Nanobody design against a Shewanella Secretin/TonB short N-terminal domain-containing protein

The target is a Secretin/TonB short N-terminal domain-containing protein from Shewanella, possibly a single domain of it.

Target sequence: MKDDTVKNIAGILLLLSLTACNSNTQTPVSSDRCDVSSDYQLDFQRLDETLQQIAHGSGCFIEADLNEIGAVKPNAVIGRYSVLQAVEQAIAGKGLTVKRDKQNGLTISKA

Starting nanobody, numbered sequentially along the chain: EVQLVESGGGLVQPGGSLRLSCAASDYTFSRYDMGWYRQAPGKGREFVAAIEISGITEYADSVKGRFTISRDNSKNTVYLQMNSLRAEDTAVYYCAAFFTGGSGLSYWGQGTQVTVSS

Backbone model:
């Protein structure tokens, strides 16, 4: 049992609580899916393809009007990035911005 | 890339009916939730109706009971049947496609004009 935080709660029988396994807190704020890192290897000619791959399965809700920005040629996203960092890499220098607009949510628009 | 082309708009008298169609260019049409939005002059874009991949539908309160959205995945087409039209339904109607999987990534058509006047 590597979760000693529970054991250190005084006064309560070993409960439990458990939940947190957090031993190695290497994860950043665990509550926002846009901060979860993955390994990417994306080198599409169109931003709409890159964004669809970044968003798929991430749990991070990425809003964008693809008629407006989908044809932009993105930068390659190769390496380990959080979802937000992957979007930032893809759009850097392209006249676009990304912002957090809610928990687990990003919006991309023209700068 | 998804291209959406609306058709079926026109001029109609109050109480009349129109059927809008939106044809999509992408063979993966069945992976999109589809919707209709409208924009009257001087106003913001307003939700009208949506249909999910699963077939679940949703409508704005102002159109419930008068409008019906449907989709035909074999033809990559979404429809909006508009009955009992009123002057306040006058607007440009836009078709929208949303990539499912929890994203807000969207494509929009160019719009079709619907005018309801006597």
């Amino acid at each position: 049992m590597k979760d000693d935080t529970v054991k250190n709660i005084a006064g309560i029988l070993l409960l439990l609580s458990l939940t947190a396994c957090n031993s190695n807190t290497q994860t950043p704020v665990s509550s926002d899916r846009c901060d979860v890192s993955s390994d990417y290897q994306l080198d599409f000619q169109r931003l709409d393809e890159t964004l669809q791959q970044i968003a798929h399965g991430s749990g991070c809700f990425i809003e964008a009007d693809l008629n407006e920005i989908g044809a932009v040629k993105p930068n390659a996203v190769i390496g380990r990035y959080s979802v937000l960092q992957a979007v930032e890499q893809a759009i850097a220098g392209k006249g676009l911005t990304v912002k957090r607009d809610k928990q687990n949510g990003l919006t991309i628009s023209k700068a | 890339e998804v291209q959406l082309v609306e058709s079926g708009g026109g001029l109609v008298q109050p109480g009349g009916s129109l059927r809008l169609s939106c044809a999509a260019s992408d063979y993966t049409f069945s992976r999109y939730d589809m919707g209709w939005y409208r924009q009257a002059p001087g106003k913001g874009r307003e939700f009208v109706a949506a249909i999910e991949i699963s077939g679940i539908t949703e409508y704005a309160d102002s159109v419930k009971g008068r409008f019906t959205i449907s989709r035909d995945n074999s033809k990559n087409t979404v429809y909006l049947q508009m009955n009992s039209l009123r002057a306040e339904d006058t607007a440009v109607y836009y078709c929208a496609a949303f990539f499912t999987g929890g994203s807000g990534l969207s494509y929009w058509g160019q719009g079709t004009q619907v005018t309801v006047s006597s």

All structures and effects on binding here are computed estimates, and none has been tested experimentally.

Is L105A+S106H a predicted upgrade on the starting design? No, a downgrade. Both changes lie in the binder's CDR3 loop, where Leu105 nestles against the target's Leu51, Gln52, Ile62 and Leu66, and Ser106 forms backbone hydrogen bonds with the target's Ala64 and Leu66. The new design has no reliable placement. Alanine probably leaves a largely hydrophobic site underfilled, though histidine may share the blame.

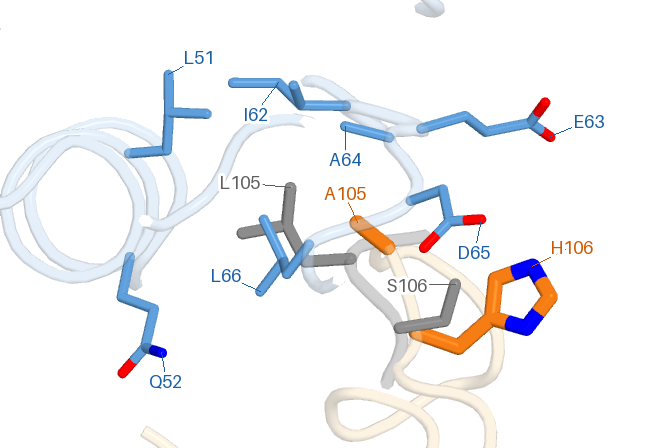
L105A+S106H overlaid on the earlier pose near target Leu51, Ile62 and Leu66, with old side chains gray, new ones orange and target residues blue. The close-ups each come from a single predicted structure, whose polar contacts are dashed; the text goes by what most predictions agree on, which may be fewer bonds.

Quick sanity check on Y107G: predicted gain, loss, or wash? A large loss. Tyr107 in CDR3 hydrogen-bonds to the target's Asp48 and Gln52 and leans against its Leu66. Glycine removes the whole side chain and loosens the backbone, either of which could explain why no dependable pose emerges.

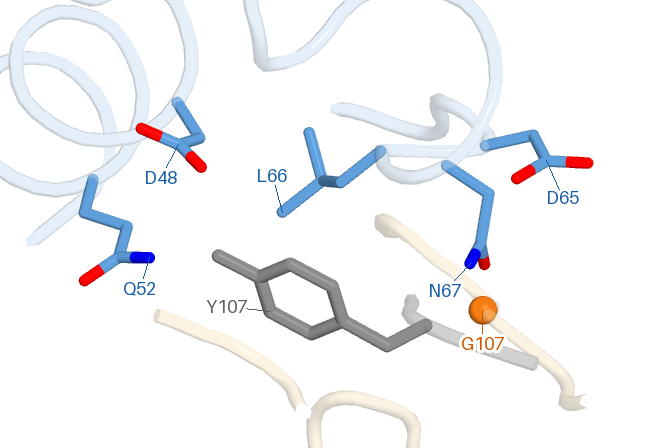
Y107G overlaid on the earlier pose near target Asp48, Gln52 and Leu66.

Characterise the predicted binding outcome of S103M+Y107S. Severely impaired binding, with the complex left uncertain. The binder's Ser103 only grazes the target's Ala55, Phe61 and Ile62, so it has little contact to lose. The likelier culprit is serine at 107, which offers a hydroxyl without tyrosine's reach or ring, but the changes are not separated.

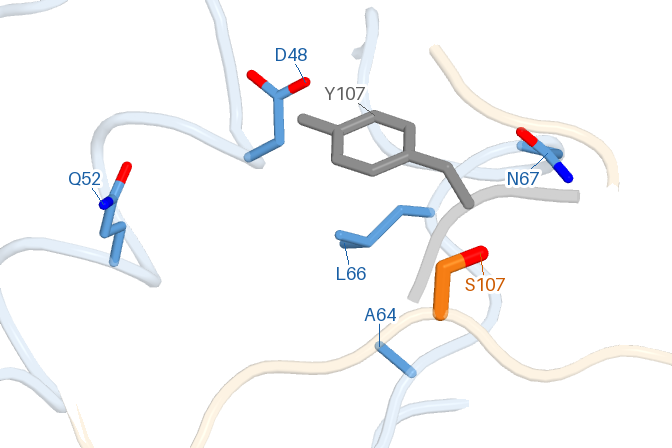
Y107S beside target Asp48, Gln52 and Leu66.

If you tried G102L+S106R in the binder, what outcome would you anticipate? A predicted improvement, and both changes carry forward into the current lead. Arg106 keeps the backbone bonds to the target's Ala64 and Leu66 and adds a salt bridge to Glu63 on a target strand. The binder's Leu102, like the glycine before it, merely brushes the target's Phe61.

The pose also shifts. The binder's Phe99 gains contact with the target's Asp48 and Glu49, and its Thr100 with Gln52, while its Leu105 loses a backbone bond to Ile62 and its Glu1 no longer rests against Arg46. The salt bridge is a plausible source of the gain, though neither change is tested alone.

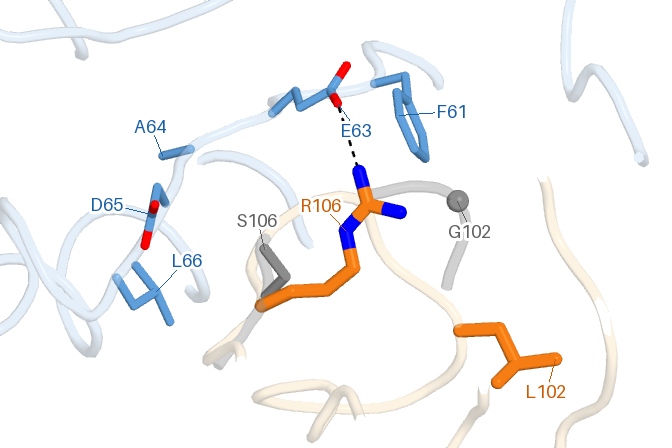
G102L+S106R with target Phe61, Glu63, Ala64 and Leu66.

Does L105Y+Y107G weaken predicted binding? Yes, greatly, and no convincing pose remains. In the current lead, Tyr107 hydrogen-bonds to the target's Arg46 and Asp48 and lies against its Leu66 and Asn67. Glycine there was already damaging by itself, so this design says little about whether tyrosine fits Leu105's site.

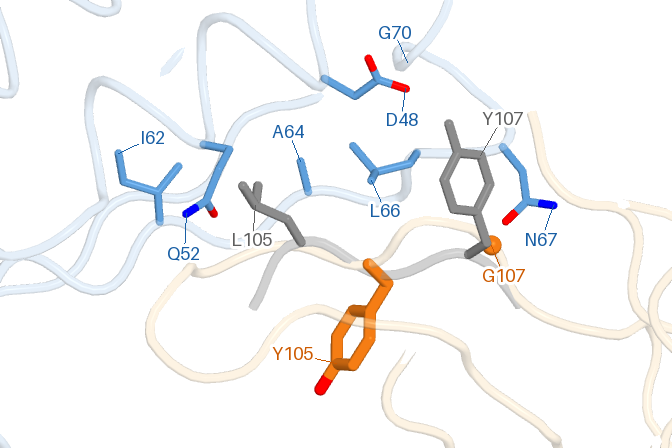
L105Y+Y107G overlaid on the earlier pose near target Asp48, Ile62 and Leu66.

Does Y107K reduce the binder's modelled affinity for the target? Yes, it seems to fall sharply. Lysine still reaches the target's Leu66 and Asn67, but it loses tyrosine's hydrogen bonds and brings a positive charge close to the target's Arg46, which probably repels it. As the pose moves, the binder's Phe99 and Thr100 lose packing against the target helix bearing Gln52, although Phe99 gains a backbone hydrogen bond to that residue.

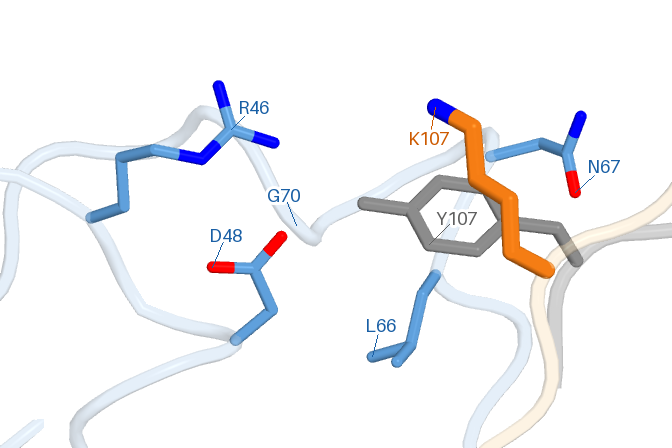
Y107K beside target Arg46, Asp48, Leu66 and Asn67.

Is F99V+Y107N a predicted upgrade? No, a major downgrade. Phe99 in CDR3 spreads across the target's Asp48, Glu49, Gln52 and Leu66, next to the surface that Tyr107 covers. Shrinking both rings plausibly strips away too much contact, and the binder cannot be placed with confidence. The share due to valine is unknown.

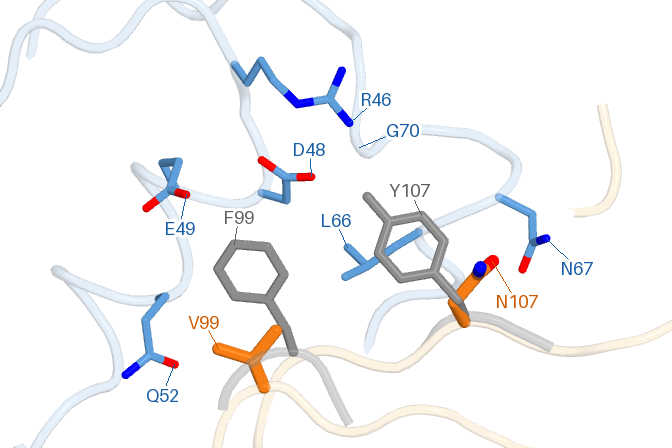
F99V+Y107N overlaid on the earlier pose near target Asp48, Glu49, Gln52 and Leu66.

Quick sanity check on Y107T: predicted gain, loss, or wash? A heavy loss. Threonine makes only glancing contact with the target's Leu66 and Asn67, and the hydrogen bonds to its Arg46 and Asp48 disappear. This single change suggests that a hydroxyl is little use here without a side chain big enough to span the surface.

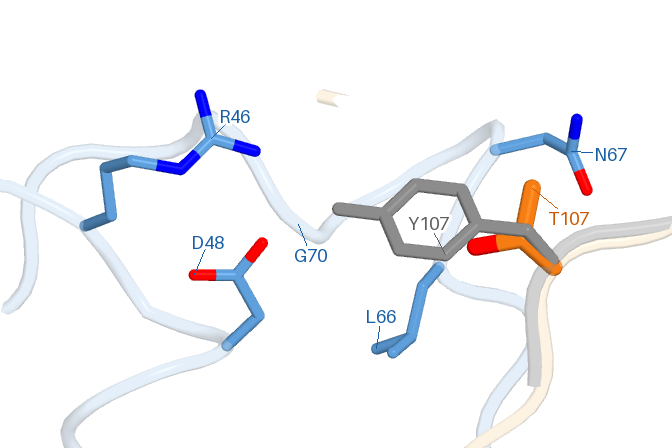
Y107T beside target Arg46, Asp48, Leu66 and Asn67.

Characterise the predicted binding outcome of R106P. Badly impaired binding, without a trustworthy pose. Proline cannot make Arg106's salt bridge to the target's Glu63. It also lacks a backbone amide hydrogen and restricts the chain's shape, so it probably disrupts the pairing with the target's Ala64 and Leu66 as well.

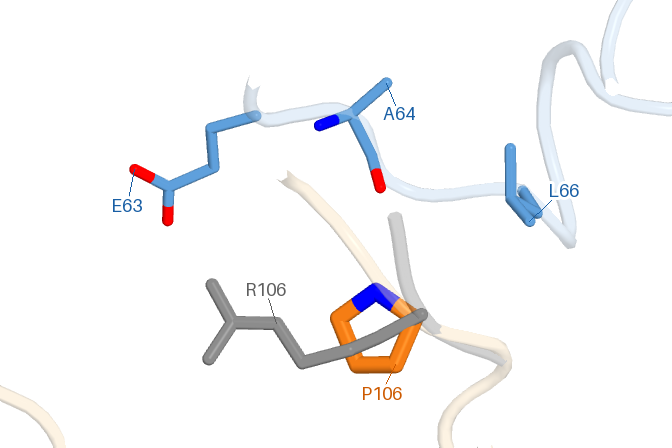
R106P overlaid on the earlier pose near target Glu63, Ala64 and Leu66.

What would you anticipate from trying L105V? A steep predicted decline, with the binding mode unresolved. Valine is hydrophobic too, but it is shorter and branches closer to the backbone. It likely cannot reach as leucine does among the target's Leu51, Gln52, Ile62 and Leu66, which suggests that shape matters here along with greasiness.

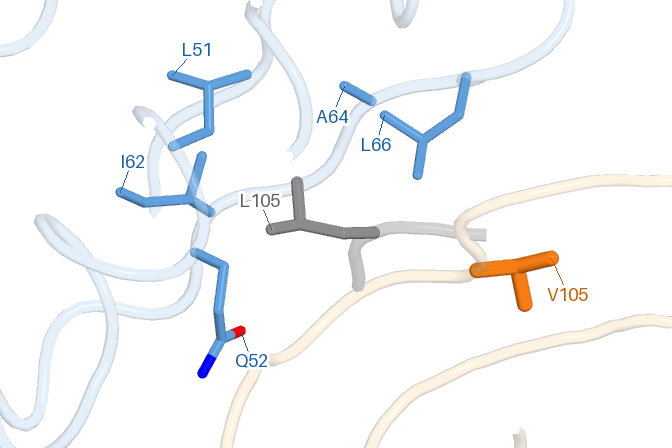
L105V overlaid on the earlier pose near target Leu51, Ile62 and Leu66.

Does F99Y+R106P weaken predicted binding? Yes, drastically, and the modelling settles on no clear complex. Tyrosine adds a hydroxyl to the ring lying by the target's Asp48, Glu49 and Gln52. Since proline at 106 causes a large loss alone, presumably by upsetting the backbone pairing, the hydroxyl's effect cannot be read.

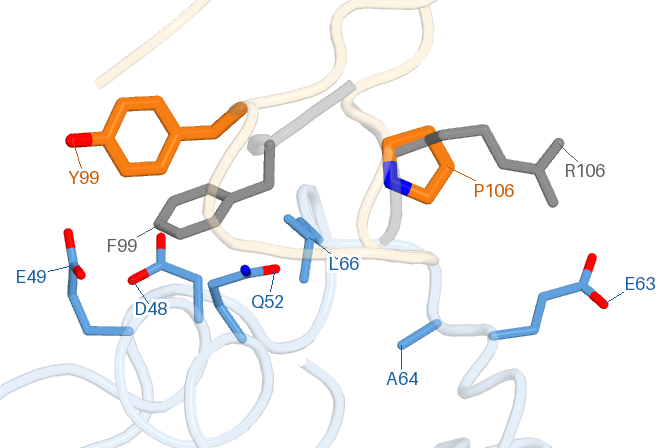
F99Y+R106P overlaid on the earlier pose near target Glu49, Gln52, Glu63 and Ala64.

Does R106H+Y107W reduce modelled affinity? Yes, it seems to decrease. His106 preserves the backbone pairing and touches the target's Ala64 and Asp65, but the salt bridge to Glu63 is gone. Trp107 covers the target's Asp48, Leu66 and Asn67 without tyrosine's hydrogen bonds. In the shifted pose, the binder's Ser103 and Leu105 gain backbone bonds to the target's Ile62, while its Phe99 loses Glu49 and its Thr100 loses Gln52. Either change could account for the drop.

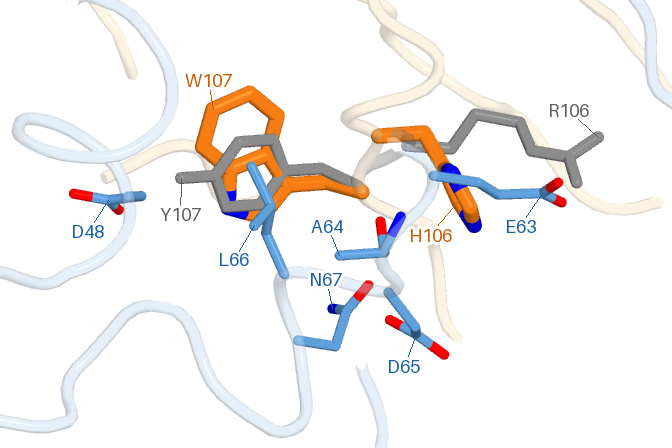
R106H+Y107W near target Asp48, Glu63, Ala64 and Leu66, with the old binder overlaid on the new pose.

Is L105E a predicted upgrade? No, a severe downgrade that leaves no credible pose. Glutamate puts a charge where leucine meets the target's Leu51, Ile62 and Leu66. Taking a carboxylate out of water is costly, and those nonpolar neighbours would offer little in return.

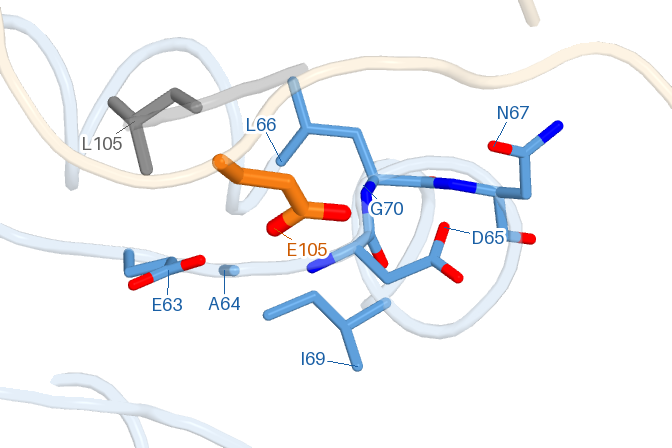
L105E overlaid on the earlier pose near target Glu63, Ala64 and Leu66.

Quick sanity check on L102I+G104N: predicted gain, loss, or wash? A large loss, with the binder's position in doubt. Its Leu102 hardly meets the target's Phe61, whereas its Gly104 makes a backbone bond with the target's Ala64. That bond may depend on glycine's small size or conformational freedom, although an effect of isoleucine cannot be excluded.

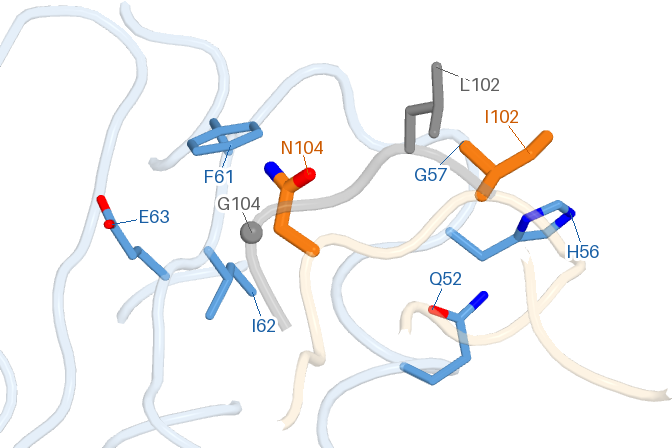
L102I+G104N overlaid on the earlier pose near target Phe61, Ile62 and Glu63.

Characterise the predicted binding outcome of L105M+R106A. Impaired binding. Flexible Met105 keeps contact with the target's Leu51, Ile62 and Leu66, trades Gln52 for Glu63 and Ala64, and makes a backbone bond to Ile62. Ala106 retains the backbone pairing but has no salt bridge. The pose shifts, and among other adjustments the binder's Tyr107 loses its bond to the target's Arg46. Losing the charge pair with Glu63 may contribute, but methionine could also carry a cost.

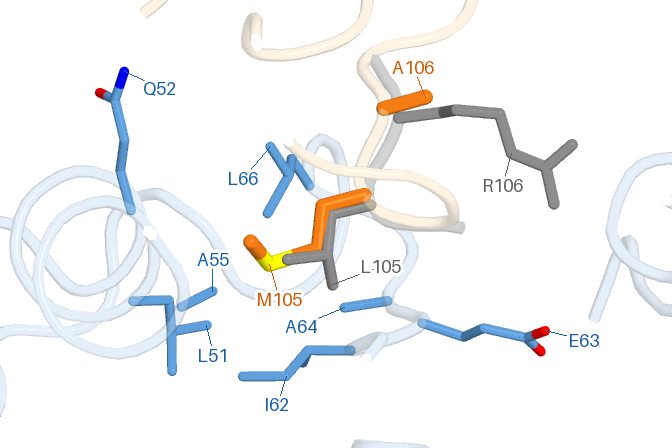
L105M+R106A near target Leu51, Ile62, Glu63 and Leu66, with the old binder overlaid on the new pose.

If you tried R106L+Y107H, what would you anticipate for binding? A marked predicted decline, with no reliable arrangement of the chains. Leucine cannot pair with the charge on the target's Glu63, and histidine offers a smaller, more polar ring to the target's Leu66 and Asn67. The two losses may compound.

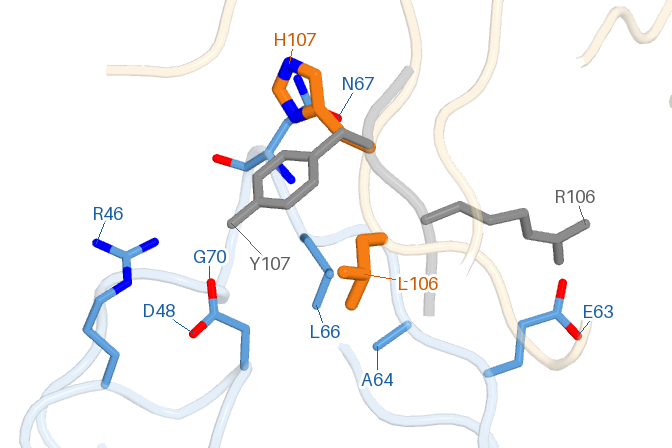
R106L+Y107H overlaid on the earlier pose near target Asp48, Glu63, Leu66 and Asn67.

Does G104E+L105F weaken predicted binding? Yes, considerably, and the pose becomes uncertain. Glutamate adds bulk and negative charge where glycine bonds to the target's Ala64, beside the acidic Glu63. Phenylalanine brings a rigid ring to leucine's site between the target's Leu51 and Ile62. Either might prevent the loop from sitting close.

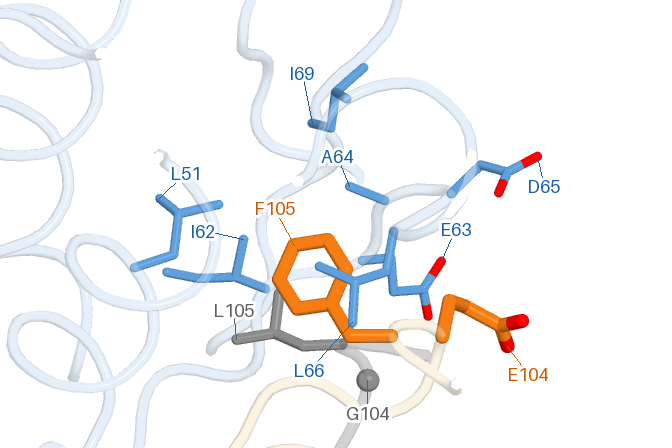
G104E+L105F beside target Leu51, Ile62, Glu63 and Ala64.

Does S103P reduce modelled affinity? No, it seems to increase, and proline joins the current lead. Ser103 only skims the target's Phe61, whereas Pro103 rests against it. The binder's Leu102 now meets the target's Gln52 and Ala55, although its Phe99 loses contact with Asp48, Glu49 and Leu66. Proline suits an aromatic neighbour and may steady the loop, and here, unlike at 106, it replaces a residue with no backbone bond to the target.

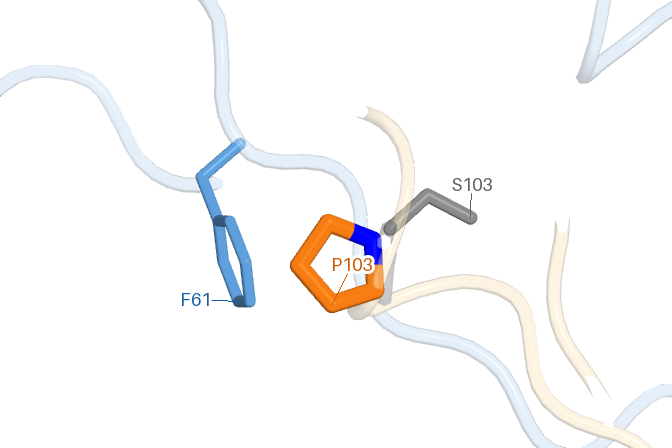
S103P beside target Phe61.

Is L102D+Y107W a predicted upgrade? Yes, and both changes are kept. Where Leu102 lay against the target's Gln52 and Ala55, Asp102 hydrogen-bonds to its Gln52 and His56 and touches Ala55 and His56, apparently a better match for this polar spot. Trp107 gives up tyrosine's hydrogen bond to the target's Asp48 but covers Asp48, Leu66 and now Asn67. Tryptophan also appeared in the weaker R106H+Y107W, so it seems acceptable in this setting, but neither change can be credited alone.

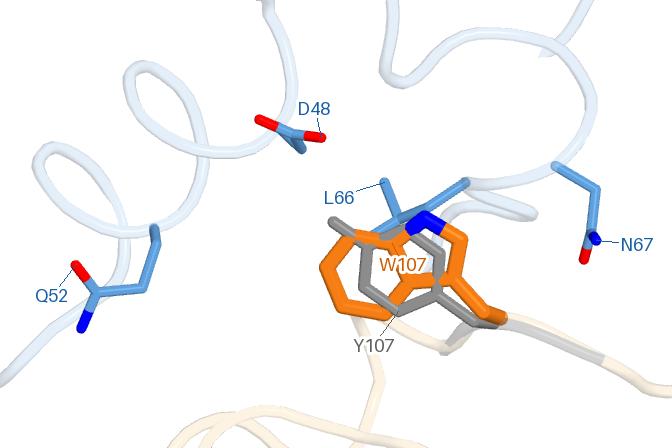
Y107W beside target Asp48, Leu66 and Asn67.

This design is the best overall. It differs from the start by G102D+S103P+S106R+Y107W, is predicted to bind far better, and has a confidently modelled interface.

Final sequence: EVQLVESGGGLVQPGGSLRLSCAASDYTFSRYDMGWYRQAPGKGREFVAAIEISGITEYADSVKGRFTISRDNSKNTVYLQMNSLRAEDTAVYYCAAFFTGDPGLRWWGQGTQVTVSS

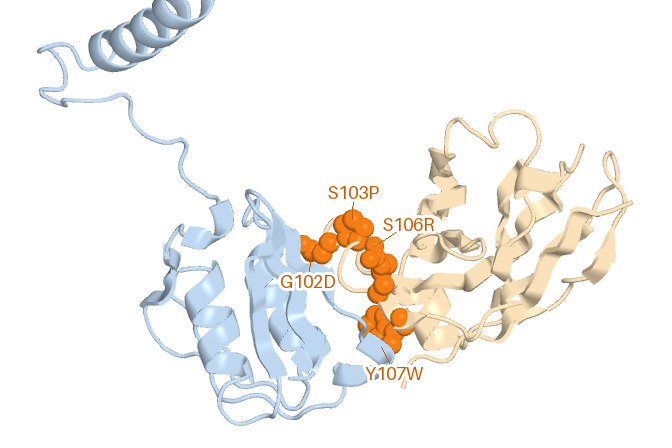
The whole final complex, with the target pale blue, the binder pale orange and side chains that differ from the start as orange spheres.

The predictions favor a CDR3 that pairs backbone to backbone with the target's Ala64 and Leu66, using glycine at 104 and a residue with a free amide hydrogen at 106, preferably arginine to meet the target's Glu63. They favor leucine at 105 for the hydrophobic site around the target's Leu51, Ile62 and Leu66, and a large aromatic, tyrosine or tryptophan, at 107 across its Asp48, Leu66 and Asn67. Proline at 103 suits the target's Phe61, and aspartate at 102 appears to suit its Gln52 and His56. The binder's Phe99 adds packing against the target's Gln52 and Leu66, while framework residues Glu1 and Trp108 supply a salt bridge to the target's Arg46 and a backbone bond to its Asn67.

The predictions disfavor shortening or charging position 105, proline at 106, and small or positively charged side chains at 107. Replacing Gly104 or putting a ring at 105 also looks risky, though those changes were only tried alongside others.